The starting design is a 63-residue helical minibinder, modelled with its second and third helices lying across the β-strands of its target, a YwpF-like family protein from Bacillaceae.

Target sequence: MKTFKLVALQFADKHDKPQPVTLLDGLIINKEDGENHWVLEALLDKEYEVMFQRLMMNKETFKVYATISKKSNDPATLSAVVTHITTIGNRISVLMDGLLTERRTNMSEIVLADLIEKGLSGPQLLTQFRLHLQDKKTTRPSAQ

Starting binder sequence: SSEALREAVSRMSPEELADELERAVREGRLSQEEFESIIRLMRLSLVLPEYRPQVEAAIELLQ

Helix 2 sits by target Thr86, Ile88 and Gly89. Helix 3 meets both hydrophobic target residues, including Ile29, Ile88 and Leu95, and charged ones: Asp25, Glu41 and Arg91. All structures and binding effects here are computed predictions, not experimental measurements. Each round edits the best design so far, called the baseline.

Round 1 makes p.Arg43Pro in helix 3. The arginine forms salt bridges with target Asp25 and Glu41 and rests against target Leu43 and Ile88. If this edit were made, binding would probably be severely compromised. The variant has no reliable placement on the target. Proline removes the positive charge and tends to break helices, and either could be responsible.

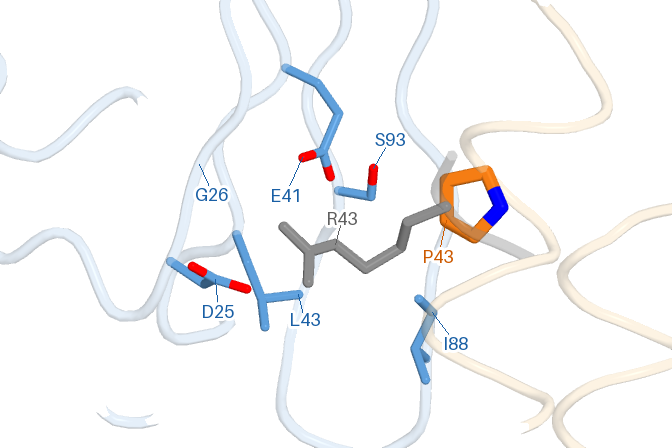
The p.Arg43Pro variant on the baseline pose, with the old side chain gray, the new one orange and target residues, including Asp25 and Glu41, blue. Here and below, any dashes link polar atoms that lie close in one sampled model; the text goes by what most predictions agree on, which may be fewer bonds.

Round 2 makes p.Glu15Tyr in helix 2, where the glutamate lies against target Thr86. This variant is predicted to bind far less tightly than the baseline. No trustworthy pose emerges, so we can only suggest that a bulky ring is a poor substitute for the flexible, charged chain.

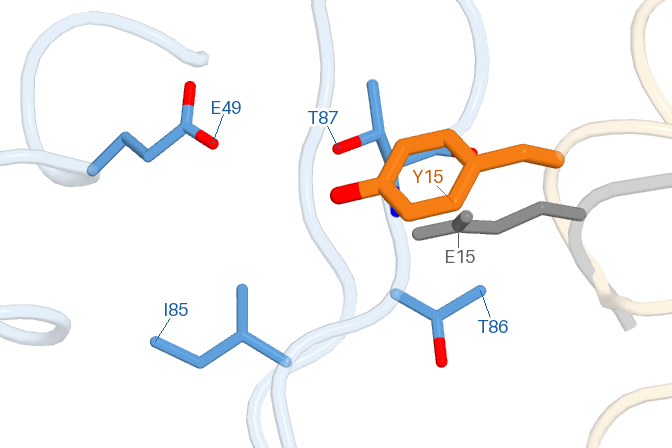
The p.Glu15Tyr variant on the baseline pose, near target Ile85, Thr86 and Thr87.

Round 3 tries p.Glu36Leu, replacing the helix 3 glutamate that pairs with target Arg91. The resulting complex is likely looser than the baseline's, and its geometry is uncertain. Leucine cannot form a salt bridge, which plausibly accounts for the loss.

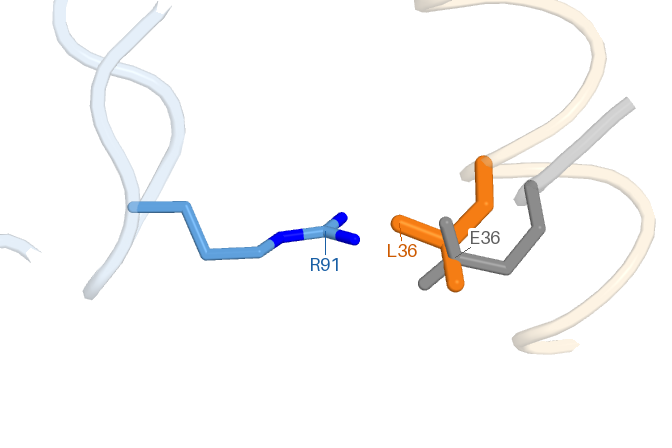
The p.Glu36Leu variant on the baseline pose, beside target Arg91.

Round 4 introduces p.Leu44Tyr in helix 3, where the leucine contacts target Leu27. Computed binding is essentially unaltered, and the baseline stays. Tyrosine leans on the same target residue, suggesting that an aromatic ring and an aliphatic chain serve about equally here.

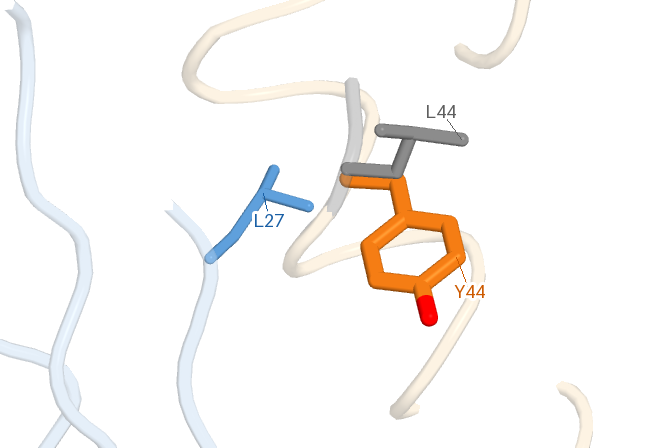
The p.Leu44Tyr edit beside target Leu27.

Round 5 makes p.Ala18Leu in helix 2, where the alanine's methyl group meets target Ile88. In the prediction, this form performs far worse than the baseline. It cannot be placed with confidence. Alanine probably lets the helix approach the strand closely, leaving too little room for leucine.

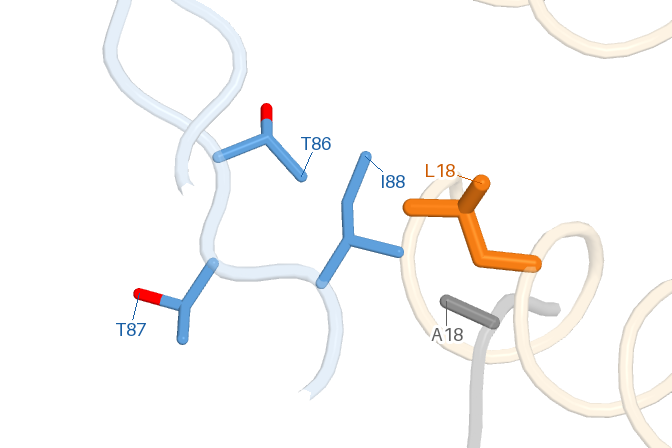
The p.Ala18Leu edit with target Thr86, Thr87 and Ile88.

Round 6 returns to the partner of target Arg91 with p.Glu36Tyr. The edit seems to hurt predicted binding badly, and no dependable pose is found. Tyrosine can in principle stack against arginine, but both uncharged replacements fall short, pointing to a need for the negative charge.

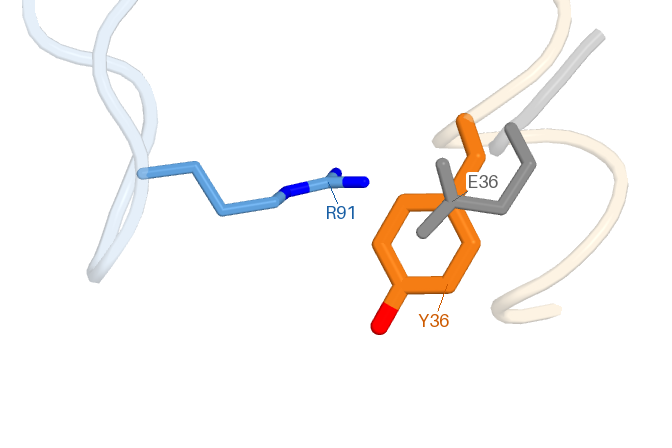
The p.Glu36Tyr variant on the baseline pose, beside target Arg91.

Round 7 tries p.Glu15Leu, again replacing the glutamate against target Thr86. With this edit, binding would probably be much weaker. The binder's position is unresolved. Leucine is smaller than tyrosine, so excess bulk alone is unlikely to explain both results; glutamate's polarity or shape may matter.

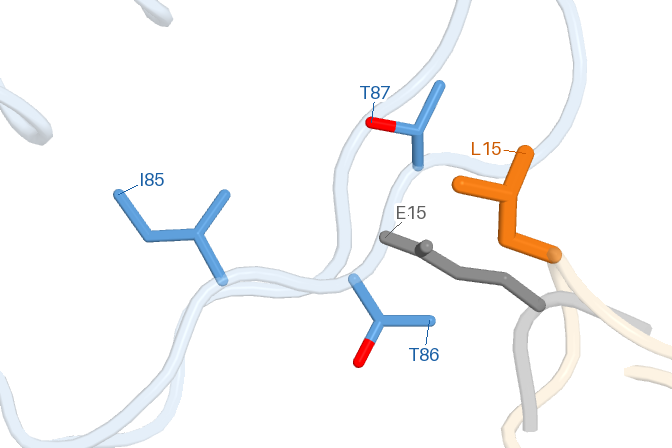
The p.Glu15Leu variant on the baseline pose, near target Ile85, Thr86 and Thr87.

Round 8 makes p.Leu48Ile in the loop after helix 3, where the leucine touches target Ile29. The variant is predicted to bind more tightly and becomes the baseline. Isoleucine keeps that contact and also reaches target Met1. Moving the side chain's branch toward the backbone apparently fits this hydrophobic patch better.

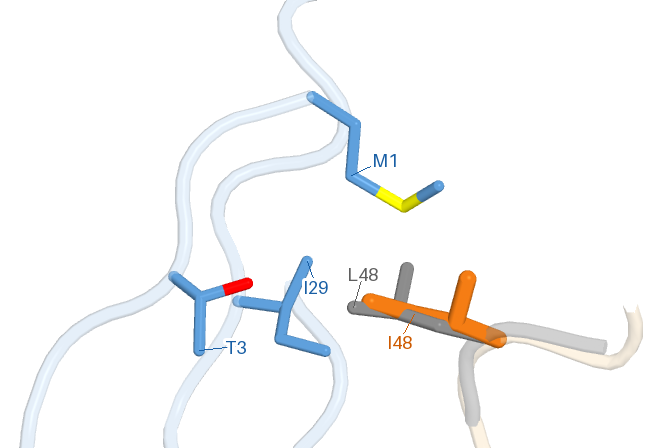
The p.Leu48Ile edit with target Met1, Thr3 and Ile29.

Round 9 applies p.Arg43Glu to a baseline whose arginine bridges to target Asp25 and Glu41 and touches target Leu43. The complex is likely far looser. The binder adopts a different pose, in which the glutamate lies against target Thr86 and hydrogen-bonds to it. Repulsion from the two target acids probably drives this rearrangement. Notice that a new hydrogen bond need not mean a better interface.

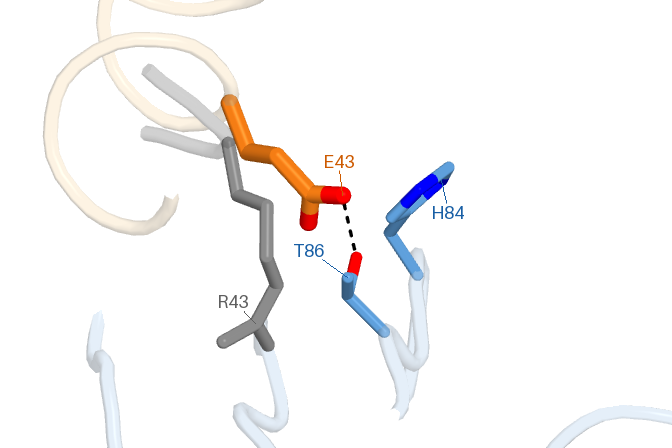
The p.Arg43Glu edit near target His84 and Thr86, with the baseline binder laid onto the new pose.

Round 10 introduces p.Ile39Trp in helix 3, where the isoleucine sits against target Ile88. Computed binding is much weaker, with no convincing pose. Binder Ala18 and Met42 gather around the same target side chain, so tryptophan may overcrowd the cluster.

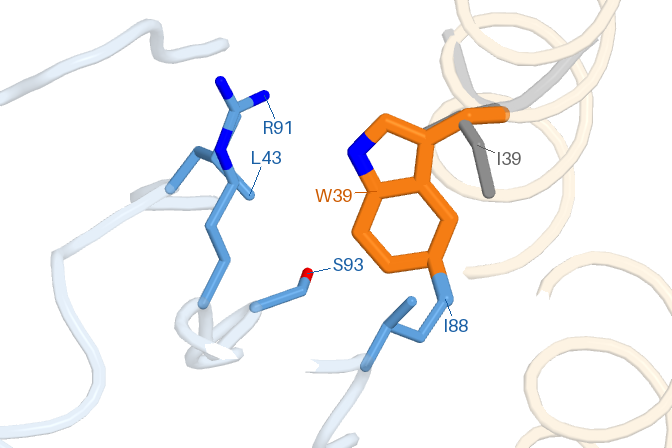
The p.Ile39Trp edit with target Leu43, Ile88, Arg91 and Ser93.

Round 11 makes p.Pro14Phe in helix 2, where the proline only grazes target Thr86. This form is predicted to perform far worse than the baseline. Phenylalanine makes no more of that contact, while binder Met42 loses its hold on target Ile88. The damage may be indirect, through a change in how the helices sit.

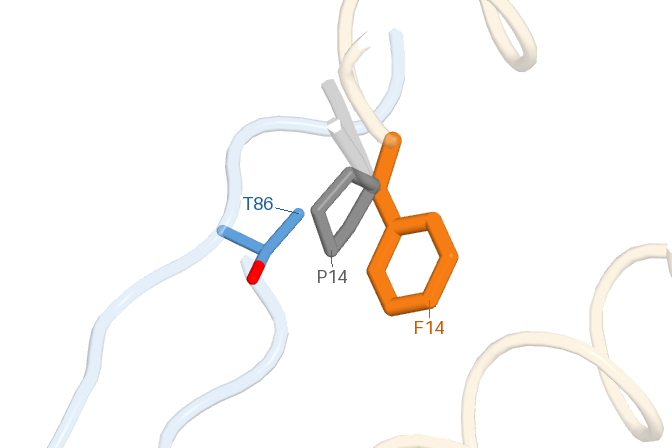
The p.Pro14Phe edit beside target Thr86.

Round 12 tries p.Glu15Asp, shortening the side chain against target Thr86 while keeping its charge. The edit seems very harmful to modelled binding. The pose changes, and aspartate finds no consistent partner. Taken with tyrosine and leucine, this suggests that the position needs glutamate's reach and polar tip together.

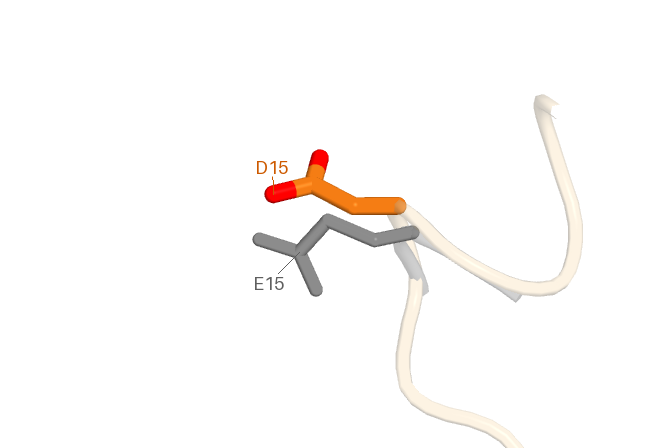
The p.Glu15Asp edit, with the baseline binder laid onto the new pose and no target residue near enough to draw.

Round 13 makes p.Glu22Arg in helix 2, where the glutamate hydrogen-bonds to the backbone of target Gly89. Were this edit made, binding would probably suffer greatly. No reliable arrangement emerges. A carboxylate can accept a hydrogen bond from a backbone NH, whereas arginine's side chain is a donor and presumably cannot take over.

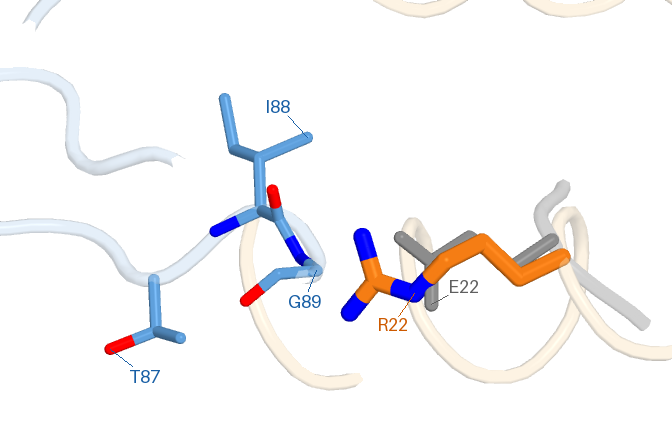
The p.Glu22Arg variant on the baseline pose, near target Thr87, Ile88 and Gly89.

Round 14 introduces p.Leu46Ile in helix 3, where the leucine rests on target Leu95. The variant is expected to bind far less tightly than the baseline. Isoleucine merely brushes target Thr86 and Leu95, and a new salt bridge from binder Arg40 to target Asp25 does not compensate. The swap favored in the loop may suit this site poorly because branching near the backbone alters reach and is less comfortable in a helix.

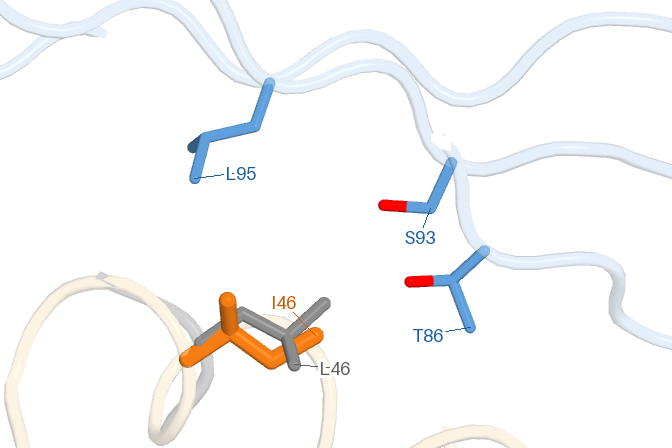
The p.Leu46Ile edit with target Thr86, Ser93 and Leu95.

Round 15 tries p.Glu22Thr at the hydrogen bond to target Gly89. The complex is likely much looser than the baseline's. Threonine holds no lasting contact, and the pose shifts. Binder Arg40 gains salt bridges to target Asp25 and Glu41, but binder Glu15 leaves target Thr86, and binder Ala18 and Met42 leave target Ile88. Threonine is probably too short to keep a bond that helps hold the binder in register.

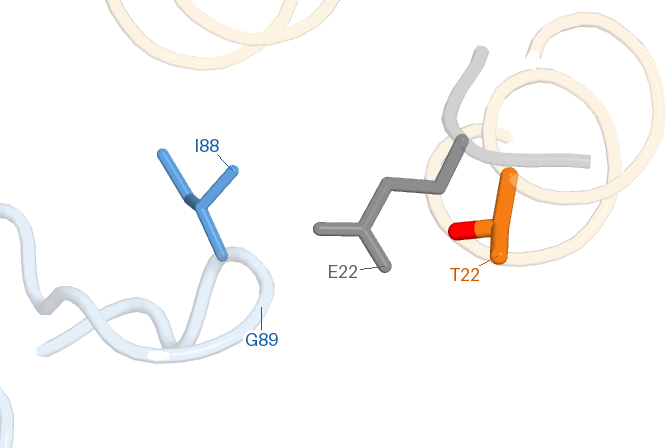
The p.Glu22Thr edit with target Ile88 and Gly89.

Round 16 makes p.Phe35Tyr in helix 3, where the phenylalanine lightly touches target Arg91. This form performs better in the prediction and is carried forward alongside p.Leu48Ile. Tyrosine skims both Ile88 and Arg91 of the target. Its hydroxyl may suit this partly polar spot, though such faint contacts do not really explain the gain.

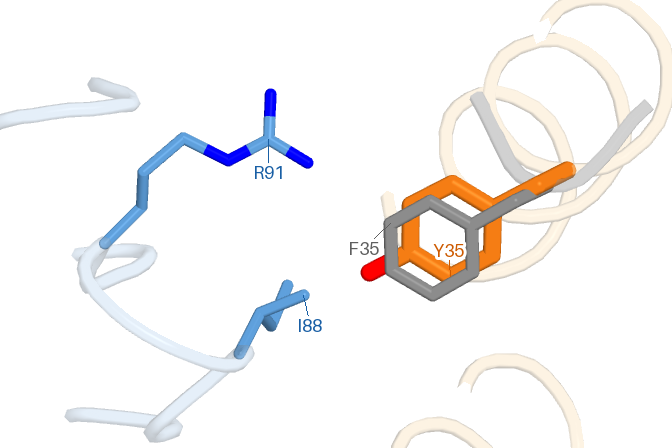
The p.Phe35Tyr edit with target Ile88 and Arg91.

Round 17 introduces p.Leu46Ser, at a leucine that now only brushes target Thr86, Ser93 and Leu95. The edit seems to hurt predicted binding and is not kept. Serine has no stable target contact, and the binder sits differently. Since isoleucine also loses here, leucine's shape and helix-forming tendency may matter more than its light contacts imply.

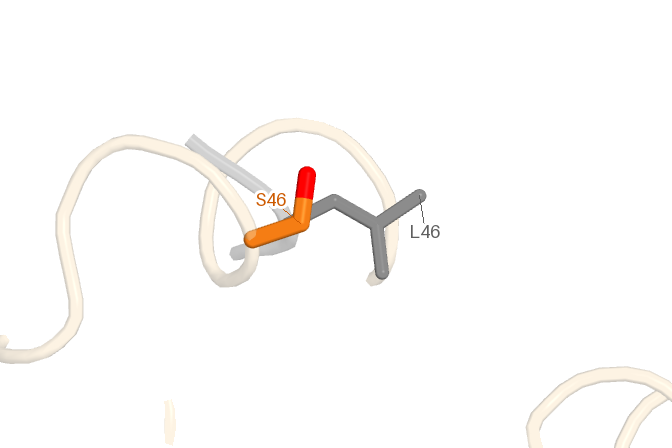
The p.Leu46Ser edit, with the baseline binder laid onto the new pose and no target residue near enough to draw.

The best design overall is p.Phe35Tyr + p.Leu48Ile. It is predicted to bind far better than the starting design, and its interface is modelled with confidence.

Final binder sequence: SSEALREAVSRMSPEELADELERAVREGRLSQEEYESIIRLMRLSLVIPEYRPQVEAAIELLQ

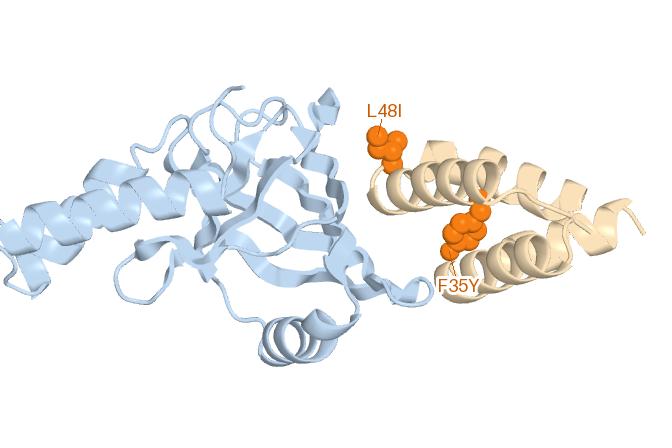
The whole final complex, with the target pale blue, the binder pale orange and the side chains of p.Phe35Tyr + p.Leu48Ile as orange spheres.

For this target, the predictions favor a closely fitted hydrophobic cluster held in place by polar anchors. Binder Ala18, Ile39 and Met42 surround target Ile88. The anchors are a positive Arg43 facing target Asp25 and Glu41, a negative Glu36 facing target Arg91, and a long hydrogen-bond acceptor, Glu22, reaching the backbone of target Gly89. Binder Glu15, which finishes against target Thr86 and Thr87, outperforms every replacement tried.

At a second hydrophobic patch, binder Val47 covers target Ile29 and Val39, and isoleucine is preferred at binder position 48, against target Met1 and Ile29. Elsewhere on the binder, the predictions favor tyrosine at 35, leucine at 46 and proline over phenylalanine at 14, while 44 accepts leucine or tyrosine. They argue against removing or reversing the anchoring charges, shortening Glu15 or Glu22, and adding bulk at 18 or 39. They also caution against assuming that a conservative edit is harmless, since one missing methylene or one moved branch can sharply weaken predicted binding.